Biochemist: A phenylalanine sits on a loop beside a proline-rich helix in our target, an epimerase from Alicyclobacillaceae. The binder is an 82-residue helical minibinder.

Target sequence: MDMCIFGGSGLIGQSLAAAVEKSGHHAWVMSRNSGPVEYGTVHTYSLGTLRKDIEALPVTGPYAIVNLAGESISGGRWTQNRRRSIRQSRIELTRALSGAIASLDRMPEVFVSGSAVGYYGSSETATFVEDSAPGTGFLPEVTMGWEQAAENAAKQTRVVLLRTGVVLSLHGGALPPMVTPYRLFAGGRVGSGRQWVSWIHIADVVGIIQFCIANRQISGPVNVTAPNPVRMDEFGRLIGAVLHRPHWFPVPALMMRLLFGSMSEIILEGQRVLPEVVQHSGYEFQFQDPQVALADLLRGV

Starting binder: MLPLAAFIAFFAFGLFLLYSGDGDDEEEAEEVYDLAYDAYDRYAPPRFRRLFERELRRLAEEDPNGPLARFYRLLLRRRRRR

The two are predicted to dock like this:
Amino acid sequence: MDMCIFGGSGLIGQSLAAAVEKSGHHAWVMSRNSGPVEYGTVHTYSLGTLRKDIEALPVTGPYAIVNLAGESISGGRWTQNRRRSIRQSRIELTRALSGAIASLDRMPEVFVSGSAVGYYGSSETATFVEDSAPGTGFLPEVTMGWEQAAENAAKQTRVVLLRTGVVLSLHGGALPPMVTPYRLFAGGRVGSGRQWVSWIHIADVVGIIQFCIANRQISGPVNVTAPNPVRMDEFGRLIGAVLHRPHWFPVPALMMRLLFGSMSEIILEGQRVLPEVVQHSGYEFQFQDPQVALADLLRGV
Amino acid sequence: MLPLAAFIAFFAFGLFLLYSGDGDDEEEAEEVYDLAYDAYDRYAPPRFRRLFERELRRLAEEDPNGPLARFYRLLLRRRRRR
């Protein structure tokens, strides 16, 4: 299926665009001002002209709109301005997209919009599935607003909300900074190490997006996580095992809180999130075992 | 081990900023890297320094435009000023 991808120049977006082109379809990478991309065809858009920008695409068959756009939540400390920017970069575009979808001459088959496992808040003891209640705090508030903005399109088209976990890729995201200390013999436990990591291999992020698009019975929230979450300490030990590097330098939680402020929550806390919707729908994971996933990604490192 | 943990925390945060952020985070990453160097210079034992710096140089040469190469260049600059 052809795809119109907002945030298509990013980590997930480029992997998705590559998969769409490999399947013989067009990937239109929607951008305000990004340069050329490796996969897909770049088309410029503005928030005020989204309907016209989407309708200008040379779509000849069924298509999907995929919204992966958003400012990185890990770029710097969470000042008041930073928090506002993170919220606005996701909600403003998503709300404009939902509004534009309401007036399209040619309706997409599905609107797939980003969210995050932060929706559930943090817990060392709870297990979350798609019908679980949201948590409280900054990240749940951002994701609830983000999801609500996308749901405004539900009367016009099928809406899928991607509650994505910790995406594993060497080309961006959380994995490179987690791996690098191990390469330098400086890996170790961060905080208590009991925080959950609901990880997912980048290949399965792309696979789940394509699966949700192809399966019309899937709508609403979808956890984009592997079915085997692990504790951070175990995750670090697996990195060390794959790289043949020690796991020996503990970093106390208090030190992380003093250095990173409230942003330390991303590092020191987590949630155990299971992919109930896609499992019950018959999705076949390429990478279920975290050691196998890490070995695949870190081959040659 | 606890004093070396300060270096690791600062260094890891600088890496995180450079891998996860955009160009606006480069100033903060430089500041964090300076703190990492200060902790490293004060607390890192000689055996760790030799091992860490050998690997750092190798990884910096593999990716000269990456975050590790940036830290390696900072380390070399700070040593020339002594």

Structural biologist: Every structure here is computed, and every effect on binding is a judgment drawn from a model's assessment of the interface, with nothing measured. The binder's first helix lies along a largely nonpolar target surface including P177, F249, M255 and F260. Its third helix covers that phenylalanine, F185, and neighbouring L184.

Biochemist: What does E to S at binder position 55 do?

Structural biologist: It is predicted to be neutral, so the starting design remains the parent, the design we build on. In the third helix, E55 touches target L184 and F185 and forms a salt bridge with R245. Serine keeps only L184, at no evident cost here.

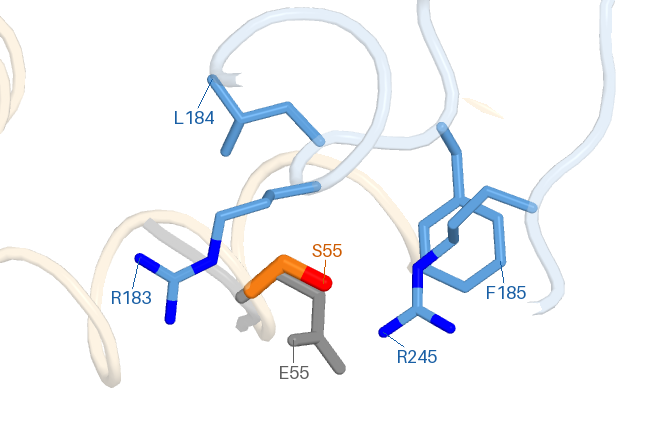
E to S at position 55, with the old side chain gray, the new one orange, and target R183, L184, F185 and R245 blue. Throughout, dashed lines are the polar contacts of just the one model drawn; the text follows the consensus of the predictions, so the two can differ.

Biochemist: And A to Q at position 12?

Structural biologist: That variant comes out ahead in the prediction and becomes the parent. Alanine, in the first helix, makes no consistent contact, whereas glutamine reaches target P181. The longer side chain probably fills unused space.

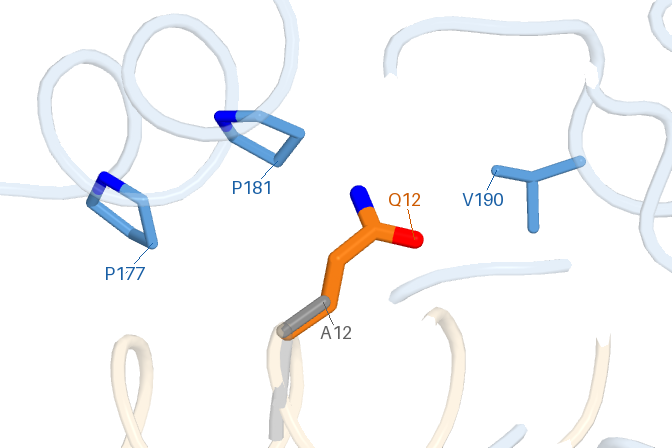
A to Q at position 12, with target P177, P181 and V190.

Biochemist: What about Q to M at that position?

Structural biologist: Predicted binding is about the same, and Q12 stays. Methionine keeps target P181 and adds V190, suggesting that reach matters more than polarity in this parent.

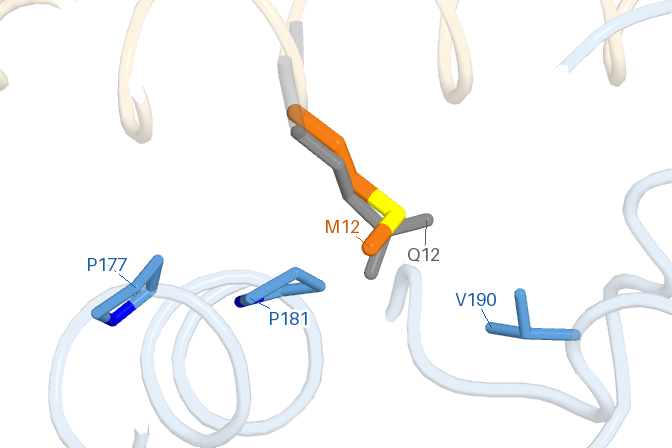
Q to M at position 12, with target P177, P181 and V190.

Biochemist: F to V at position 16?

Structural biologist: It comes out level in the prediction, so F16 remains. The first-helix ring lies against target S74, P177 and M263, while valine meets F260 instead. The new nonpolar contact may offset those lost.

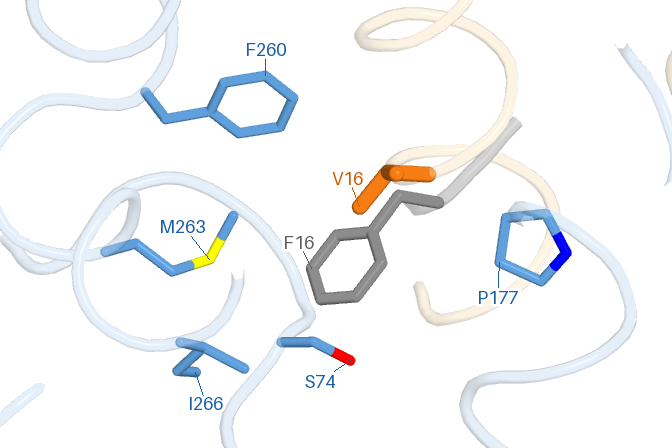
F to V at position 16, with target S74, P177, F260 and M263.

Biochemist: How does L to D at position 51 fare?

Structural biologist: The variant is predicted to bind more weakly and is dropped. Either residue touches target F185 from the third helix, but a carboxylate is probably a poor partner for an aromatic face. Binder F48 also loses target F249, and binder Y19 loses its hydrogen bond to target T180.

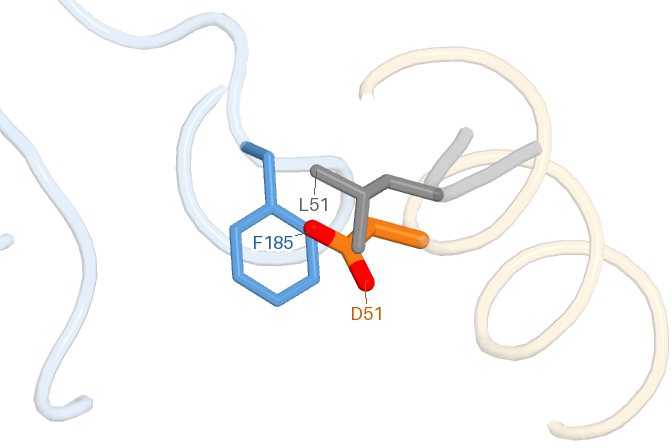
L to D at position 51, with target F185.

Biochemist: What about A to I at position 6 with S to L at position 20?

Structural biologist: Together they are predicted to be beneficial, and both carry forward. In the first helix, I6 rests against target M255, which alanine only grazes. L20 trades serine's hydrogen bond to target S74 for packing against S74 and G173, plus a backbone hydrogen bond to S72. Binder Q12 also shifts from target P181 to a hydrogen bond with the backbone of P177. Greater nonpolar coverage may help, but neither edit can be credited alone.

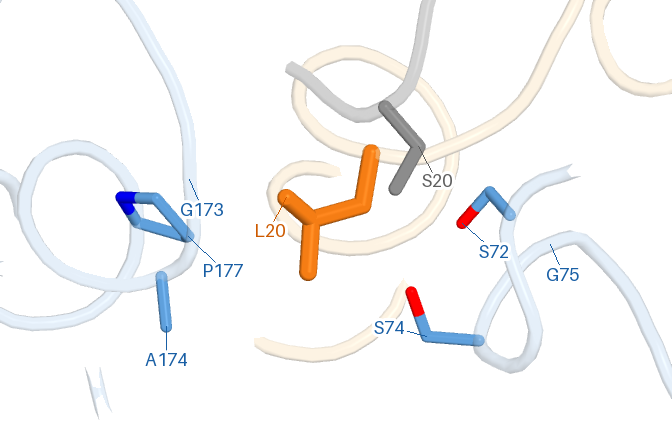
S to L at position 20, with target S72, S74 and G173.

Biochemist: Q to N at position 12 with L to F at position 15?

Structural biologist: This variant comes out far behind in the prediction, so the parent stands. The shorter N12 loses the hydrogen bond to target P177 and only brushes P181. F15 contacts target P177 and T180, where leucine contacts T180 and P181. Further along, binder A5 and I6 lose target M255, and binder I8 loses target V251. The first helix may sit differently, though either edit could be responsible.

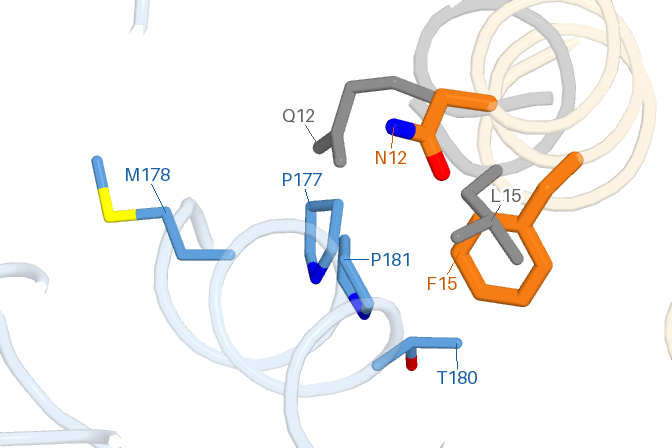
Q to N at position 12 and L to F at position 15, with target P177, T180 and P181.

Biochemist: What does E to S at position 55 do in this parent?

Structural biologist: Here it is predicted to be deleterious, and E55 stays. Serine again gives up target F185 and the R245 salt bridge, and binder A5 loses target M255. The local losses match the earlier ones, so they don't explain the different outcome.

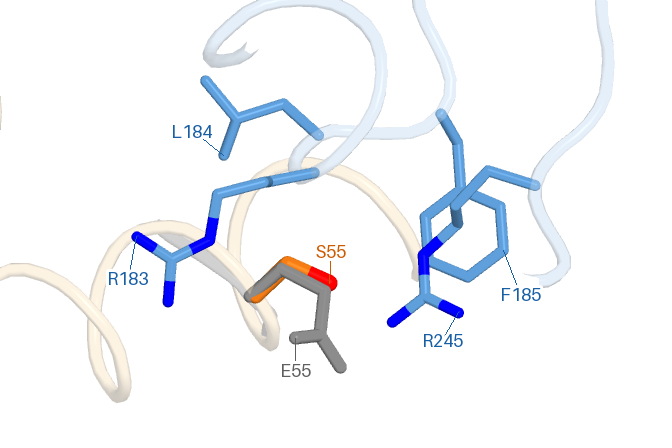
E to S at position 55, with target L184, F185 and R245.

Biochemist: And F to E at position 52?

Structural biologist: The variant is expected to be a far weaker binder and is discarded. In the third helix, F52 sits against target L184. With glutamate, the binder cannot be placed reliably, so there are no new contacts to interpret. Burying a charge in place of the ring could disturb the interface or the binder's fold.

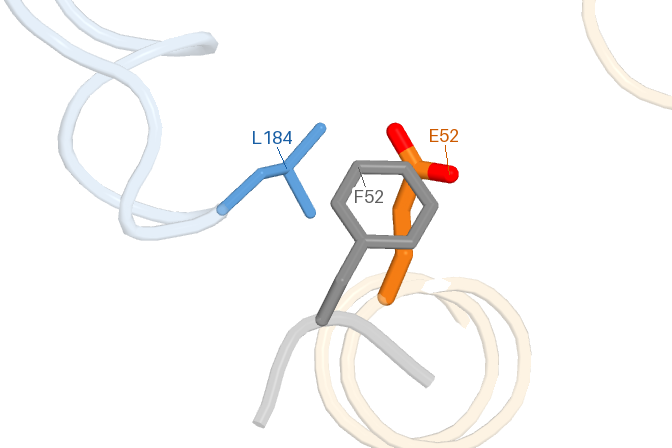
F to E at position 52, with target L184.

Biochemist: A to S at position 5?

Structural biologist: The prediction is essentially unchanged, so the parent keeps alanine. Serine preserves the first-helix contact with target M255 and adds a hydrogen bond to the backbone of P250. Meanwhile, binder Y19 loses its bond to target T180, perhaps cancelling the gain.

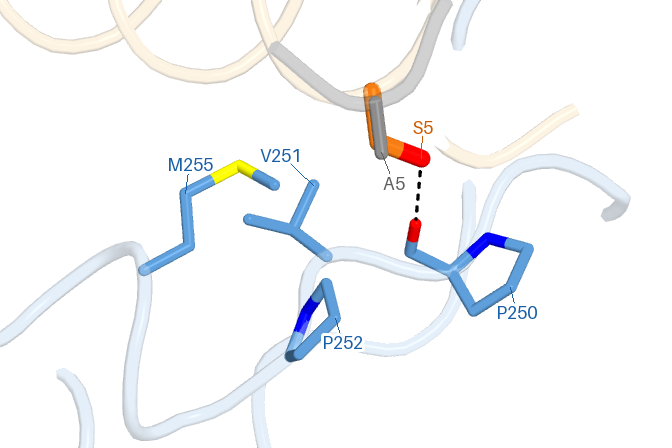
A to S at position 5, with target P250 and M255.

Biochemist: How about D to E at position 24?

Structural biologist: That is predicted to be neutral and isn't kept. Neither acid makes a lasting target contact from this binder loop, so the extra length probably has little to act on.

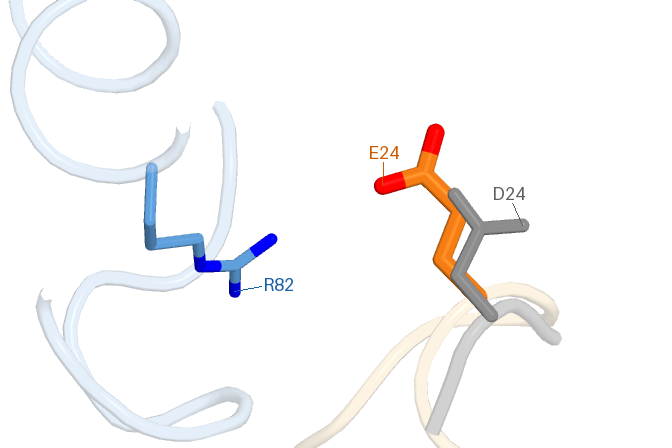
D to E at position 24, with target R82.

Biochemist: L to P at position 51?

Structural biologist: It is predicted to bind far more weakly, and leucine stays. Proline loses the contact with target F185, and contacts rearrange along the binder's first helix too. Lacking a backbone amide hydrogen, proline may distort the third helix. Like aspartate, it also removes leucine's projecting nonpolar surface.

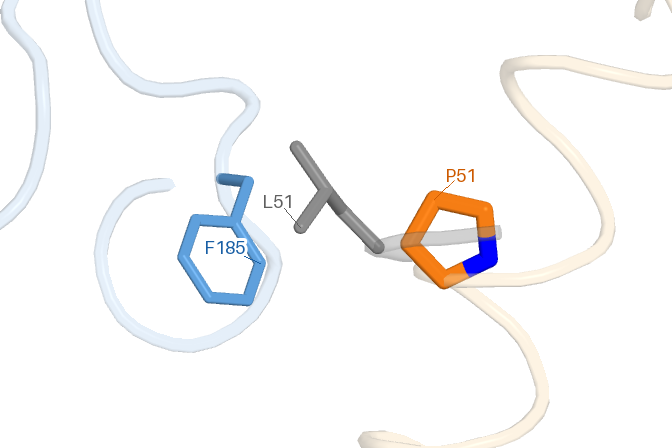
L to P at position 51, with target F185.

Biochemist: What about L to M at position 4 with A to S at position 5?

Structural biologist: This variant is predicted to bind more tightly and becomes the parent. M4 lies against target F249, as leucine does. S5 retains target M255, adds V251 and hydrogen-bonds to the backbone of P250. Elsewhere, binder F10 gains target F260 and binder F48 gains target F185, although some other contacts disappear. Since S5 alone is neutral in the same parent, methionine appears to tip the balance, by itself or in concert with serine.

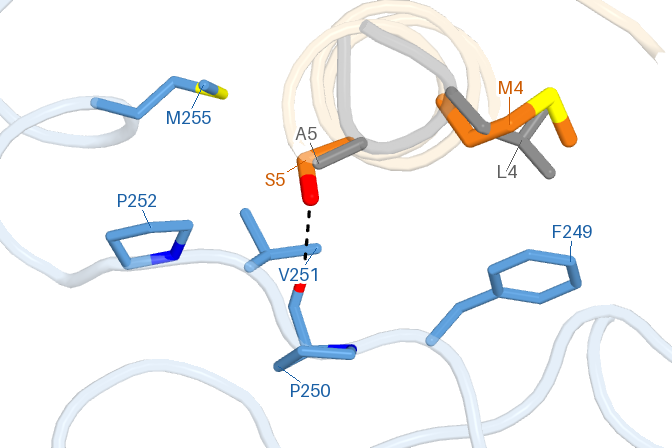
L to M at position 4 and A to S at position 5, with target F249, P250, V251 and M255.

Biochemist: F to L at position 10 with E to S at position 55?

Structural biologist: The pair ties with the parent in the prediction and isn't adopted. In the first helix, L10 keeps target L259 but loses F260. S55 exchanges target F185 and R245 for L184. Binder L56 also gains target L184, which may compensate.

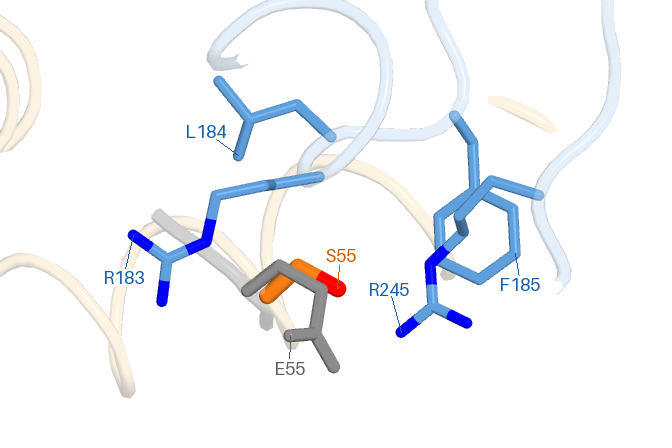
E to S at position 55, with target L184, F185 and R245.

Biochemist: And E to S at position 55 with Y to R at position 72?

Structural biologist: Binding is expected to be about the same, so the parent is unchanged. S55 makes the same exchange, while neither tyrosine nor arginine engages the target steadily from the fourth helix. Binder L20 regains target S72 and S74, possibly balancing the lost salt bridge.

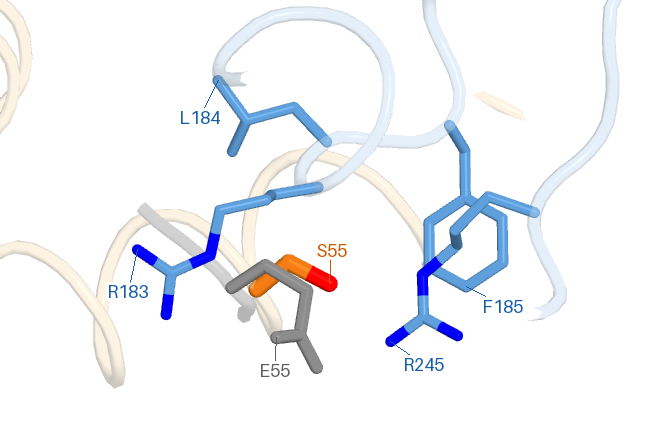
E to S at position 55, with target R183, L184, F185 and R245.

Biochemist: Which design is best overall?

Structural biologist: The current parent, which comes out far ahead of the start in the prediction, with a confidently modelled interface. It carries M4, S5, I6, Q12 and L20.

Final binder: MLPMSIFIAFFQFGLFLLYLGDGDDEEEAEEVYDLAYDAYDRYAPPRFRRLFERELRRLAEEDPNGPLARFYRLLLRRRRRR

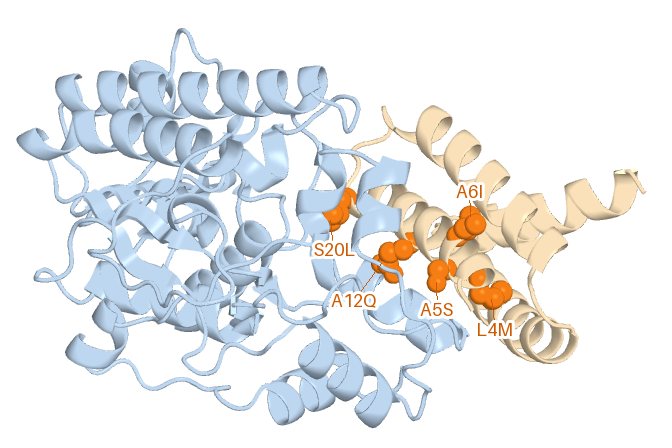
The final complex, with the target pale blue, the binder pale orange, and side chains that differ from the start as orange spheres.

Biochemist: So what does this target want from a binder?

Structural biologist: The predictions favor broad nonpolar coverage with well-placed hydrogen bonds. On the binder's first helix, that means M4 against target F249, I6 against M255 and L20 by G173, with S5 bonding to the backbone of P250, though these edits enter in pairs. Position 12 favors a side chain long enough to reach target P177 or P181, while position 16 tolerates valine.

On the third helix, the predictions favor hydrophobic L51 and F52 against target F185 and L184. Glutamate at 55, facing target R245, is the safer choice, although serine is often tolerated. They argue against acids at 51 or 52, proline at 51, and combining a shorter amide at 12 with an aromatic ring at 15.